# Review of a minibinder against a Lactobacillaceae NADPH-quinone reductase

The starting design was a helical minibinder of 63 residues that had no reliable predicted position on its target, an NADPH-quinone reductase from Lactobacillaceae. Every structure and outcome described here came from computation, and none was measured in the laboratory.

Target sequence, possibly one domain of the enzyme: MQTLIIVAHPELARSNTQPFFKAAIENFSNVTWHPLVADFNVEQEQSLLLQNDRIILEFPLYWYSAPALLKQWMDTVMTTKFATGHQYALEGKELGIVVSTGDNGNAFQAGAAEKFTISELMRPFEAFANKTKMMYLPILAVHQFLYLEPDAQQRLLVAYQQYATNVGALEHHHHHH

Starting binder sequence: MKFRTREERERYELFEFFKSIMEKALERGSYELFALWVKVASEKFPEYSKELLEFLKRLARRQ

Computed backbone of the complex, before any changes:
Amino acid sequence: MQTLIIVAHPELARSNTQPFFKAAIENFSNVTWHPLVADFNVEQEQSLLLQNDRIILEFPLYWYSAPALLKQWMDTVMTTKFATGHQYALEGKELGIVVSTGDNGNAFQAGAAEKFTISELMRPFEAFANKTKMMYLPILAVHQFLYLEPDAQQRLLVAYQQYATNVGALEHHHHHH
Amino acid sequence: MKFRTREERERYELFEFFKSIMEKALERGSYELFALWVKVASEKFPEYSKELLEFLKRLARRQ
């Protein structure tokens, strides 16, 4: 299984979290770390998508959504002709989300400071996956990575590695065979 | 230490924060995490590479 990580961070060189995630997967030959640049080539991006089985969108939460860079990439790369229409070039591929926040995870729930769960805020990506016939994976939410206790940081990095490489990521809750 | 810009001061404060996490990871016996933080810091803050080396030497002498 081949995995493509679309890293949509508008100030990636200033990111404090992304270097740890890059380092966690850089030795996996079946994982491609692909930081977006503003002047990407549409045909090259589409070719990269076609070469991979799992597509992970990785970004910081900006104003309850993705950064403008990711929206620009999706609007121009995921054309109706390519992603839907008669081609459905992404059909059967997996769509994952790795979203990082500067807030405690407990803030993202009914009755808490941010009111809405991460899943609720990512609904547009779920809608995209449904429209394009992709398999929508459970979201990996990363809350305040730098401030986690060391054991929690280590567990999250392992979870990220598994999210990128593990076949049947949706099946982690099943047991017995 | 004197900083010429706000950005230079913020980078140094972040470097100091990285060193504090390295100490915490080492104190907890999380040696893989410690090594990862050292690696990331050396790549992120090349301008502080000498200070990082001296800091690591001090940590090694404490052990």
């Amino acid at each position: 299984m081949q995995t493509l990580i679309i890293v949509a961070h508008p100030e990636l060189a200033r990111s404090n979290t992304q270097p740890f995630f890059k380092a966690a997967i850089e030795n996996f030959s079946n994982v491609t770390w692909h930081p977006l640049v503003a002047d990407f080539n549409v045909e090259q991006e589409q070719s990269l998508l076609l070469q991979n089985d799992r597509i992970i969108l990785e970004f910081p939460l900006y104003w309850y959504s993705a950064p403008a860079l990711l929206k620009q990439w999706m609007d121009t790369v995921m054309t109706t002709k390519f992603a839907t229409g008669h081609q459905y070039a992404l059909e059967g591929k997996e769509l994952g989300i790795v979203v990082s926040t500067g807030d405690n995870g407990n803030a993202f729930q009914a009755g808490a400071a941010e009111k809405f769960t991460i899943s609720e805020l990512m609904r547009p990506f779920e809608a995209f996956a449904n429209k394009t016939k992709m398999m929508y994976l459970p979201i990996l939410a990363v809350h305040q990575f730098l401030y986690l206790e060391p054991d929690a940081q280590q567990r999250l990095l392992v979870a990220y590695q598994q999210y990128a490489t593990n076949v049947g990521a949706l099946e982690h809750h099943h047991h017995h065979h | 230490m004197k900083f010429r810009t706000r950005e230079e001061r913020e980078r140094y404060e972040l470097f100091e924060f990285f060193k504090s996490i390295m100490e915490k990871a080492l104190e907890r016996g999380s040696y893989e995490l410690f090594a990862l933080w050292v690696k990331v810091a050396s790549e992120k803050f090349p301008e502080y590479s000498k200070e990082l080396l001296e800091f690591l030497k001090r940590l090694a002498r404490r052990q």

Each trial made one or more substitutions in the template, meaning the best design up to that point, and was judged against it. Substitutions always refer to the binder.

## The binder loop and the target's Pro150

Trial 1 made S30L, in the loop between the binder's first two helices, and predicted affinity was far higher. The serine version had no dependable placement, whereas the variant settled with Leu30 against the target's Pro150 and Asp151. A proline ring offers a nonpolar surface, which leucine can probably cover better than a small, polar serine. This variant became the template.

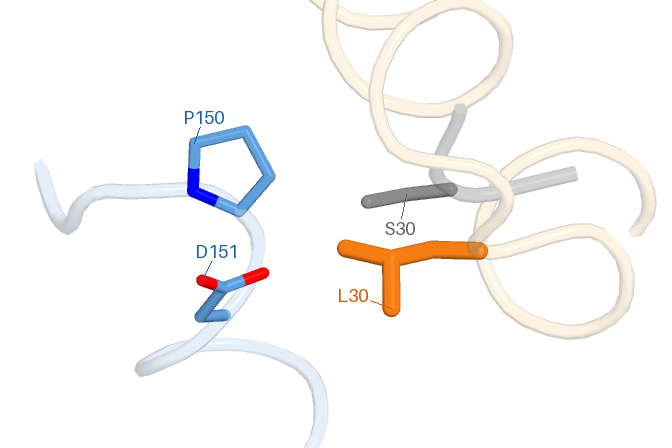
S30L beside target Pro150 and Asp151, with the old side chain in gray, the new one in orange and target residues in blue, as in all the close-ups. Here and below, any dashes link polar atoms that lie close in one sampled model; the text follows the consensus of the predictions, so the two can differ.

Trial 2 enlarged the same residue with L30W, and the design ranked far worse. Where leucine had rested on target Pro150 and Asp151, tryptophan left the whole binder without a credible pose. Hydrophobicity alone was evidently not enough, and the broad, rigid indole may have been hard to fit there. Leu30 stayed.

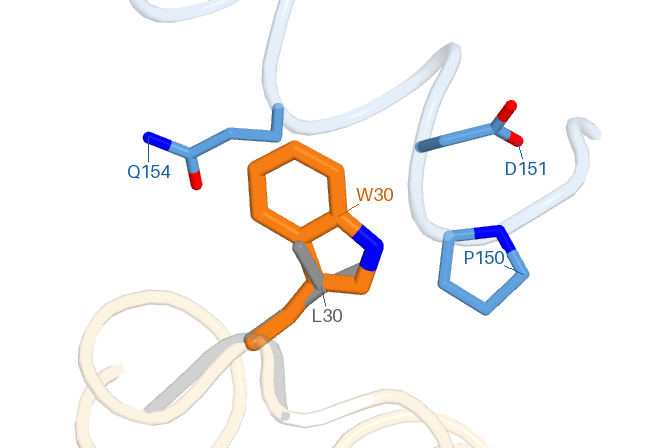
L30W with target Pro150, Asp151 and Gln154.

## Around the target's Asn16, Pro19 and Phe20

In trial 3, L14T in the first helix was predicted to be harmless. Leucine had only grazed the target's Asn16, and threonine did the same. Binder Leu36 lost its contact with target Ala23 at no apparent cost. Position 14 seemed too peripheral to need a large hydrophobic side chain, and the template was left unchanged.

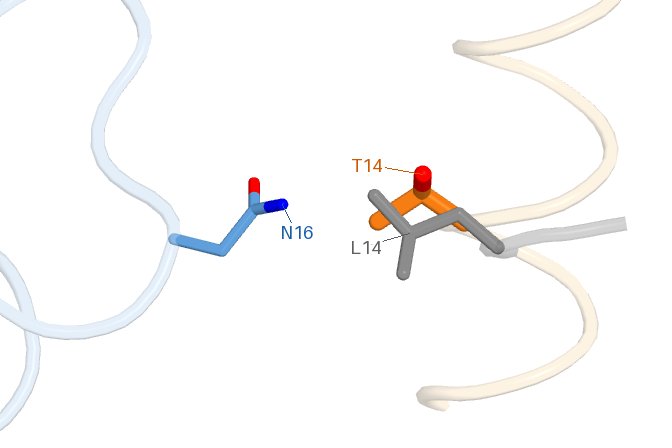
L14T near target Asn16.

Trial 4 introduced V40E in the second helix and gave a far poorer predicted binder. Valine had sat against the target's Pro19 and Phe20, and with glutamate the complex could no longer be modelled with confidence. Those nonpolar rings offer nothing to compensate a carboxylate for the water it loses on burial, which probably explained the result. Val40 was retained.

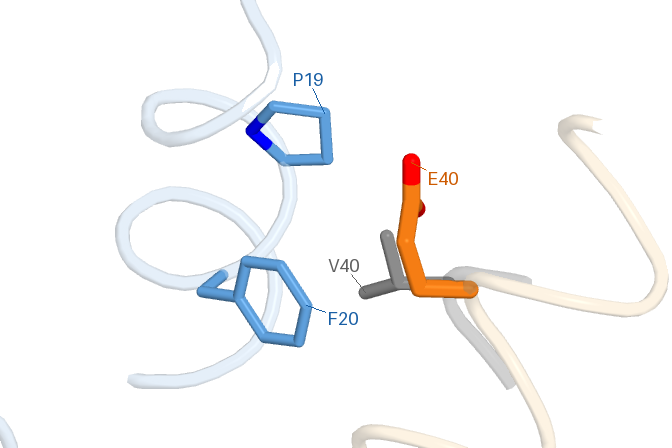
V40E with target Pro19 and Phe20.

## Along the binder's paired helices

Trial 5 combined R28M, E32D, L33K and K44E, a set expected to reduce affinity greatly. In the template, binder Arg28 had formed a salt bridge with target Glu149 and leaned on Pro150. Binder Glu32 had brushed target Gln154, and Leu33 had lain against target Pro150 and Gln153. Binder Lys44 had rested on target Asn16 and hydrogen-bonded to it and to the backbone of Ser15.

The variant had no convincing pose and was dropped. It had removed a salt bridge, put a charge into a nonpolar contact and replaced a hydrogen-bond donor with an acceptor, so several causes were plausible and none could be singled out.

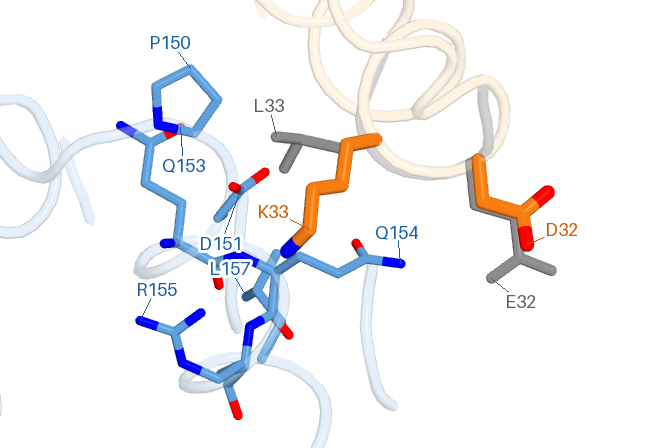
L33K and E32D, with the variant laid onto the earlier design's pose, beside target Pro150, Asp151, Gln153, Gln154, Arg155 and Leu157.

Trial 6 tested I21M in the first helix, which was predicted to be helpful. Isoleucine had made glancing contact with the target's Leu146 and Gln153. Methionine kept these and also reached target Leu148, though just as lightly. Its unbranched, flexible chain may have followed the surface more easily, but so small a change in contacts explained the gain only in part. The template now carried Met21 and Leu30.

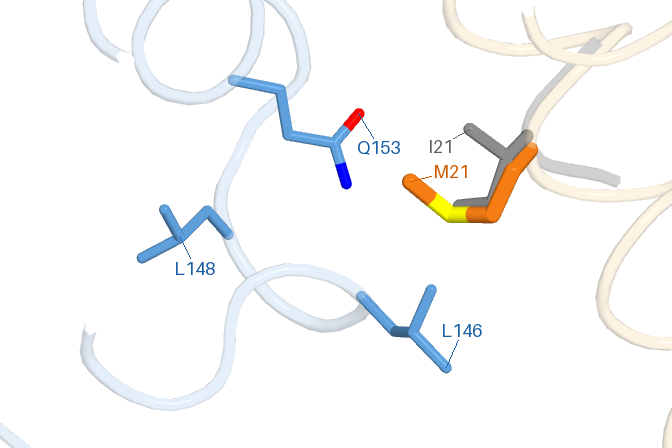
I21M with target Leu146, Leu148 and Gln153.

With E7R, F18I, R28K and L30D together, trial 7 ranked far worse. The binder moved to a different pose. Its residue 7 traded a salt bridge with target Arg14 for one with Glu91, and residue 18 left target Phe20 for Leu50. Arg28 had bridged to target Glu149 and Asp151, whereas Lys28 paired with Glu43. Asp30 had no lasting contact in place of leucine's hold on target Pro150 and Asp151.

At the original site, these substitutions would have set like charges together at both positions 7 and 30, which may have encouraged the move. Their separate effects were unresolved, and the set was not kept.

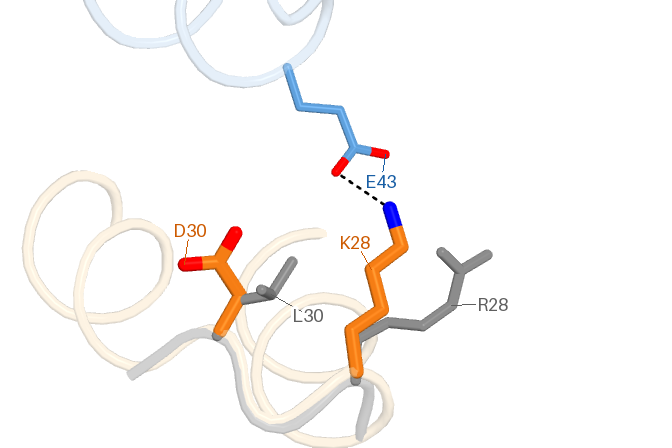
R28K and L30D, with the old binder laid onto the new pose, near target Glu43.

Trial 8 made F18Y, A25K, R28Q and K44L, and predicted affinity was much lower. No trustworthy pose remained. In the template, binder Phe18 had met target Phe20, Ala25 had skimmed target Pro150, and Arg28 and Lys44 had supplied polar links. Glutamine cannot form arginine's salt bridges, and a leucine side chain cannot donate lysine's hydrogen bonds to target Ser15 and Asn16. The added hydroxyl at 18 or the bulk at 25 could also have contributed. The template stood.

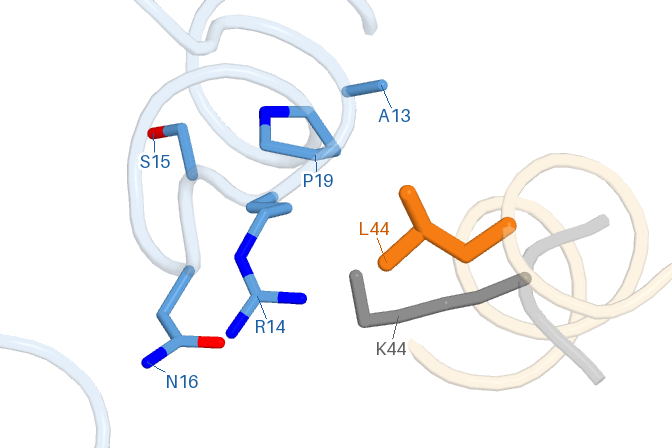
K44L with target Ala13, Arg14, Ser15, Asn16 and Pro19.

## Charged residues on the first helix

Trial 9 isolated R28K, which ranked about level with the template. Arginine's salt bridges to target Glu149 and Asp151 and its contact with Pro150 disappeared, and lysine found no stable partner. Binder Lys44 also lost its hydrogen bond to the backbone of target Ser15.

The salt bridges therefore seemed dispensable, perhaps because exposed ion pairs gain little over contact with water. Lysine preserved the positive charge, however, so the trial did not show whether that charge mattered. Arg28 remained in the template.

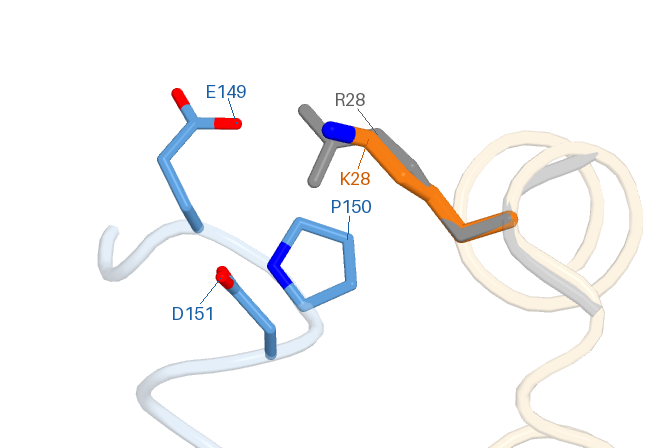
R28K with target Glu149, Pro150 and Asp151.

Trial 10 reversed a charge with R11D and was likewise predicted to be harmless. Neither arginine nor aspartate made persistent contact with the target, which was consistent with a position outside the interface. The substitution was not carried forward.

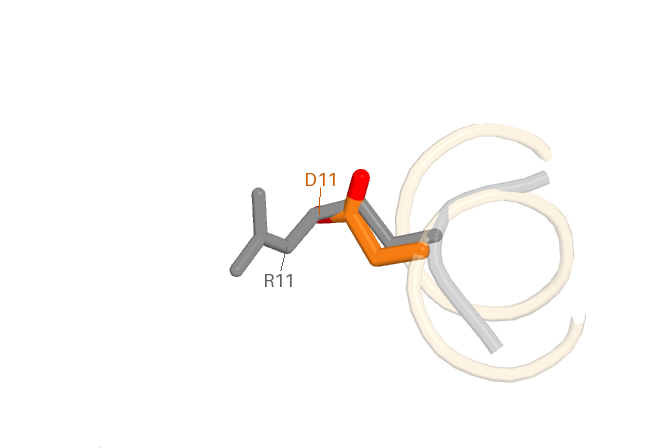
R11D, with no target residue close enough to be drawn.

## The target's Phe20 and Leu146 region

Trial 11 brought together K24S, R28L, L36F and K44L, and the result was a much poorer predicted binder. Binder Lys24 had only brushed target Pro150, while Leu36 had nestled against target Phe20 and Leu157. The variant could not be placed reliably and was discarded. Phenylalanine may have crowded the space at 36, but the polar contacts of Arg28 and Lys44 were removed too. Every set that had replaced Lys44 had ranked far worse, although each also altered Arg28 and other residues.

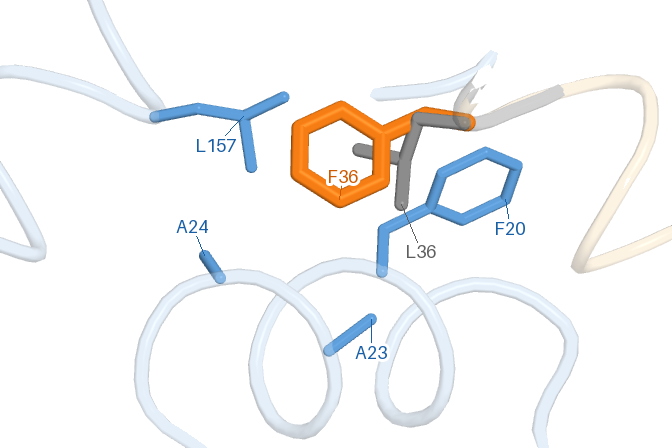
L36F, with the variant laid onto the earlier design's pose, beside target Phe20, Ala23, Ala24 and Leu157.

Trial 12 made W37L in the second helix, which was expected to reduce affinity sharply. Tryptophan had spanned the target's Phe20, Leu146 and Gln153 and had hydrogen-bonded to Gln153. Leucine reached only Phe20. Binder Phe18 gained contact with target Leu146, but this was not enough to make up the loss. With these neighboring residues, leucine probably left the patch poorly filled, and the template kept Trp37.

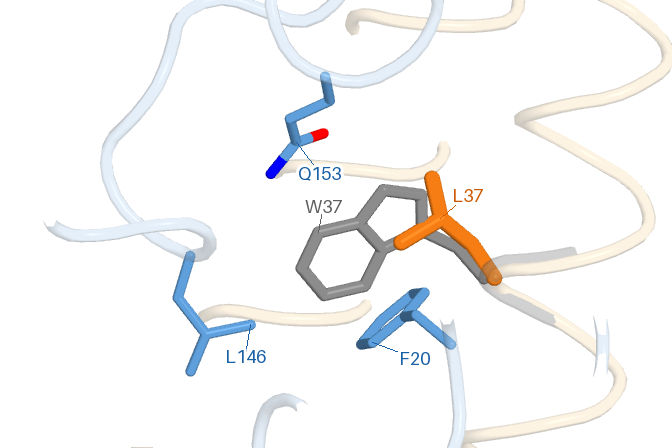
W37L with target Phe20, Leu146 and Gln153.

In trial 13, F18I alone ranked far worse. Phenylalanine had lain against the target's Phe20, whereas isoleucine made no sustained contact with the target. Binder Leu36 also came away from Phe20, while Met21 moved onto target Pro150. The shorter side chain seemed unable to replace the meeting of aromatic rings, and the substitution was rejected. This loss also suggested that F18I had contributed to the outcome of trial 7.

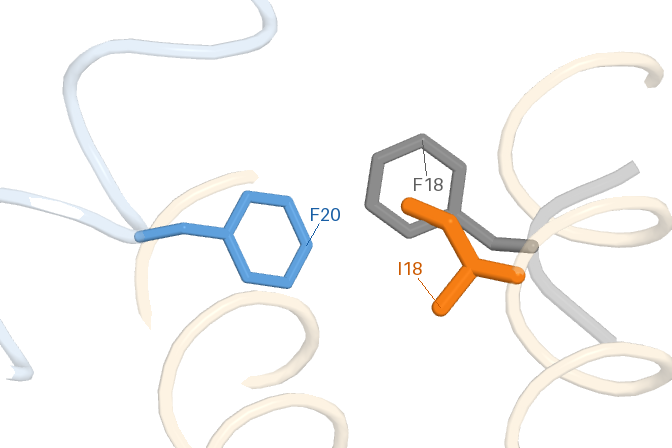
F18I beside target Phe20.

## The target segment from Leu146 to Gln154

Trial 14 applied F17Y, M21I, L30S and R62E, and the combination was predicted to be very harmful. Binder Tyr17 preserved phenylalanine's contacts with target Leu146 and Tyr147 and added a hydrogen bond to the Leu146 backbone. Ile21 kept only a faint contact with target Gln153, and Ser30 lost target Pro150 and merely grazed Asp151. Binder Lys24 closed in on target Pro150, while residue 62, in the third helix, stayed clear of the target.

Because the set undid the substitutions from trials 1 and 6, those reversions were the likeliest cause. The effect of Tyr17 itself remained unknown, and nothing was kept.

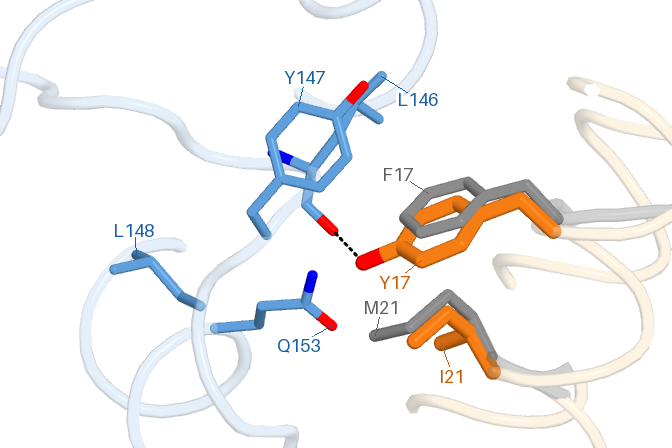
F17Y and M21I with target Leu146, Tyr147, Leu148 and Gln153.

Trial 15 tried M21F, and predicted affinity was lower. Methionine had lightly touched the target's Leu146, Leu148 and Gln153. Phenylalanine pressed more firmly on target Pro150 and Gln153 but gave up the leucines. Since methionine had also outranked isoleucine, the position appeared to favor a slender, flexible chain over a branched or rigid one. Met21 stayed.

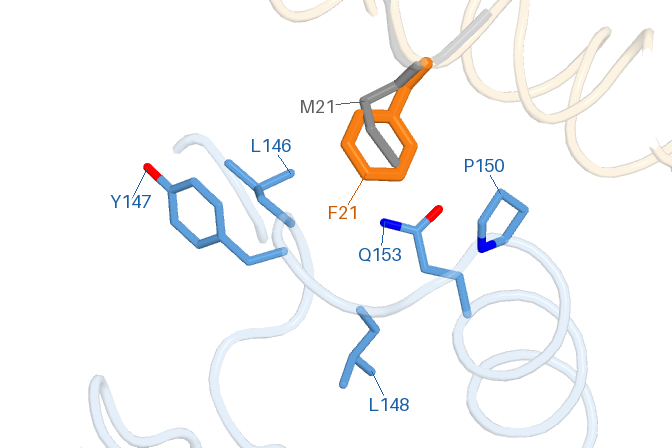
M21F with target Leu146, Tyr147, Leu148, Pro150 and Gln153.

Trial 16 returned to the loop with L30Y, which left predicted affinity essentially unchanged. Tyrosine covered target Pro150 and Asp151, as leucine had, and extended to Gln154. Binder Lys24 gained a salt bridge with target Glu149 and closer contact with Pro150, while Arg28 lost its bridge to target Asp151. Position 30 could thus accept an aromatic ring, which suggested that tryptophan's difficulty lay in its greater width or its shape. The added contacts brought no advantage, so Leu30 was retained.

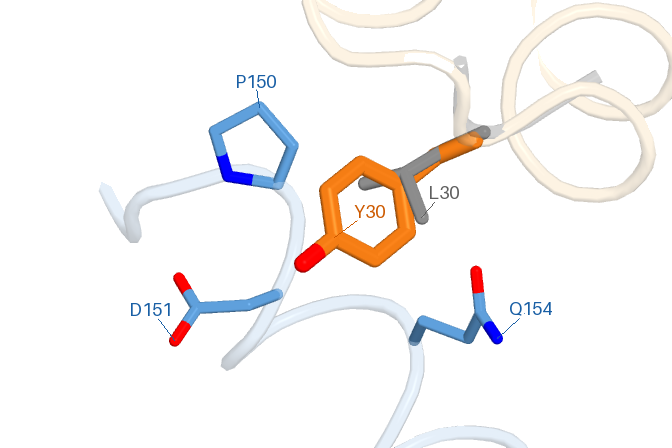
L30Y with target Pro150, Asp151 and Gln154.

## The target surface from Ser15 to Phe20 and its neighbors

Trial 17 made F18E and produced a poorer predicted binder. Glutamate lost phenylalanine's contact with target Phe20 and formed no lasting replacement. Binder Lys44 gave up its bond to the target Ser15 backbone and its close fit against Asn16, while Met21 and Leu30 gained contacts with target Pro150 and Gln154, respectively. The result again pointed to the value of the ring, although the contacts did not explain why glutamate cost less than isoleucine. Phe18 remained.

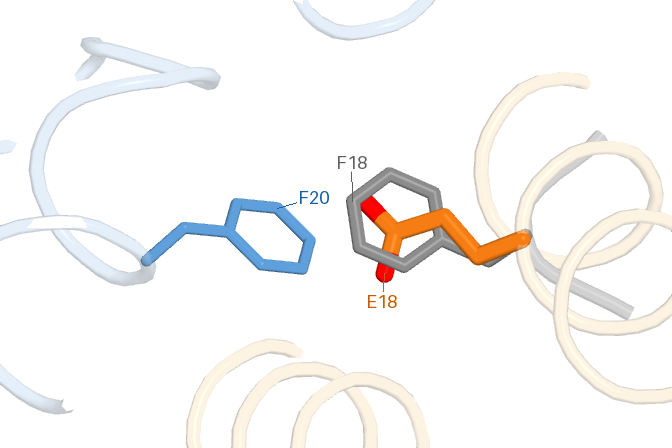
F18E beside target Phe20.

In trial 18, V40Y was expected to reduce affinity substantially. Tyrosine retained valine's contacts with target Pro19 and Phe20, lay against Asn16, and hydrogen-bonded to Asn16 and the Ser15 backbone. However, binder Lys44 lost its own bond to that backbone and its fit against Asn16, and Phe18 separated from target Phe20. Binder Met21 gained contact with target Pro150.

The large ring appeared to win its contacts by displacing those of its neighbors. Taken with V40E, this suggested a site suited to a small nonpolar residue, and valine was kept.

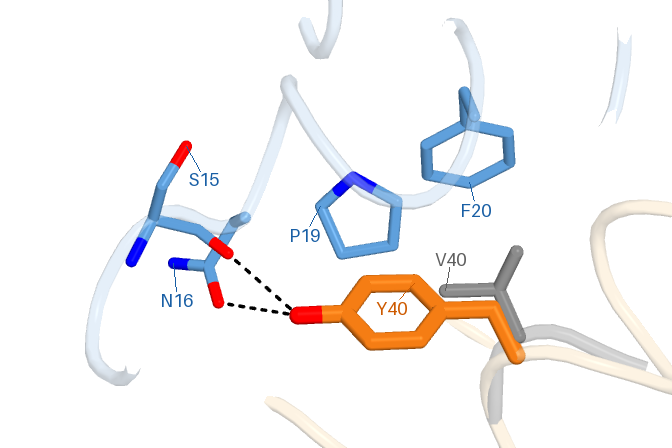
V40Y with target Ser15, Asn16, Pro19 and Phe20.

Trial 19 combined L14T, F17M, K24R and W37I, and the design ranked better. Binder Thr14 sat more closely against target Asn16 than leucine had, and Met17 maintained the contacts with target Leu146 and Tyr147. Where Lys24 had skimmed only target Pro150, arginine also brushed Leu146, Leu148 and Glu149. Ile37 kept target Phe20 but gave up tryptophan's contacts with Leu146 and Gln153, including the hydrogen bond.

Meanwhile, binder Phe18 gained target Leu146, and Met21 settled against both Phe20 and Leu146. These neighbors may have filled the space left by tryptophan more fully than in trial 12, where Met21 had made no such gain. No single substitution could be credited, and L14T alone had been neutral in an earlier template. All four were carried forward.

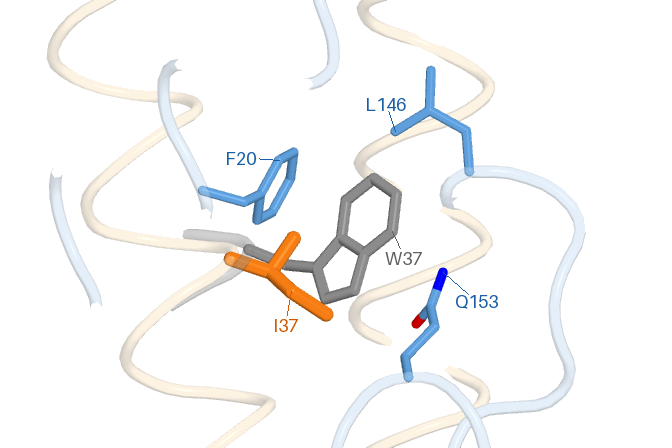
W37I with target Phe20, Leu146 and Gln153.

## The resulting design

The variant from trial 19 was the best overall. It differed from the start by L14T, F17M, I21M, K24R, S30L and W37I, ranked far better than the start, and had a confidently predicted interface.

Final binder sequence: MKFRTREERERYETFEMFKSMMERALERGLYELFALIVKVASEKFPEYSKELLEFLKRLARRQ

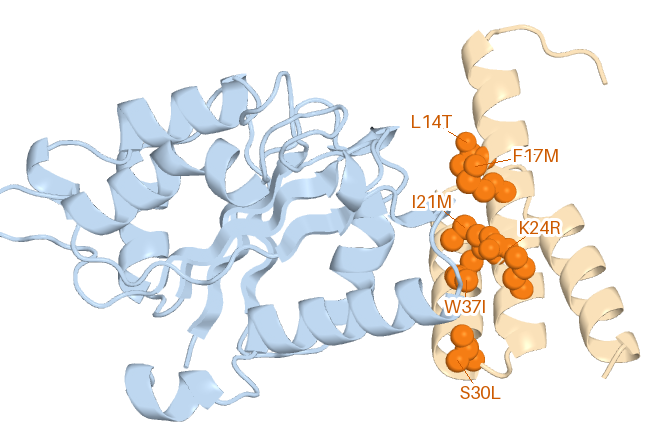
The whole final complex, with the target in pale blue, the binder in pale orange and the side chains that differ from the start as orange spheres.

## What this target wants from a binder

The predictions favored a nonpolar center built around the target's Phe20 and Leu146. On the binder, this meant phenylalanine at 18, flexible methionine at 21 and compact valine at 40, which also covered target Pro19. Binder Met17 lay against target Leu146 and Tyr147, and Leu36 against Ala23 and Leu157. Position 37 needed a hydrophobic side chain that apparently had to match its neighbors, with isoleucine favored only as part of a combination.

The other important contact was the target's Pro150, covered by binder Leu30 and Leu33. Leucine at 30 gave the largest predicted gain of any single substitution, and tyrosine served about as well.

Polar contacts bordered these patches. Binder Lys44 hydrogen-bonded to target Asn16 and the backbones of Ala13 and Ser15, and looked worth preserving, although it was never changed alone. Binder Glu7, Arg28 and Lys39 formed salt bridges with target Arg14, the Glu149 and Asp151 pair, and Glu26, respectively. Only those of Arg28 were tested in isolation, and they appeared dispensable. Binder positions 11 and 14 tolerated the changes tried.

The predictions disfavored serine or tryptophan at binder position 30, glutamate or tyrosine at 40, isoleucine or glutamate at 18, phenylalanine at 21, and leucine at 37 without other changes. More broadly, they favored side chains that fitted the nonpolar patches together over those that added contacts at a neighbor's expense.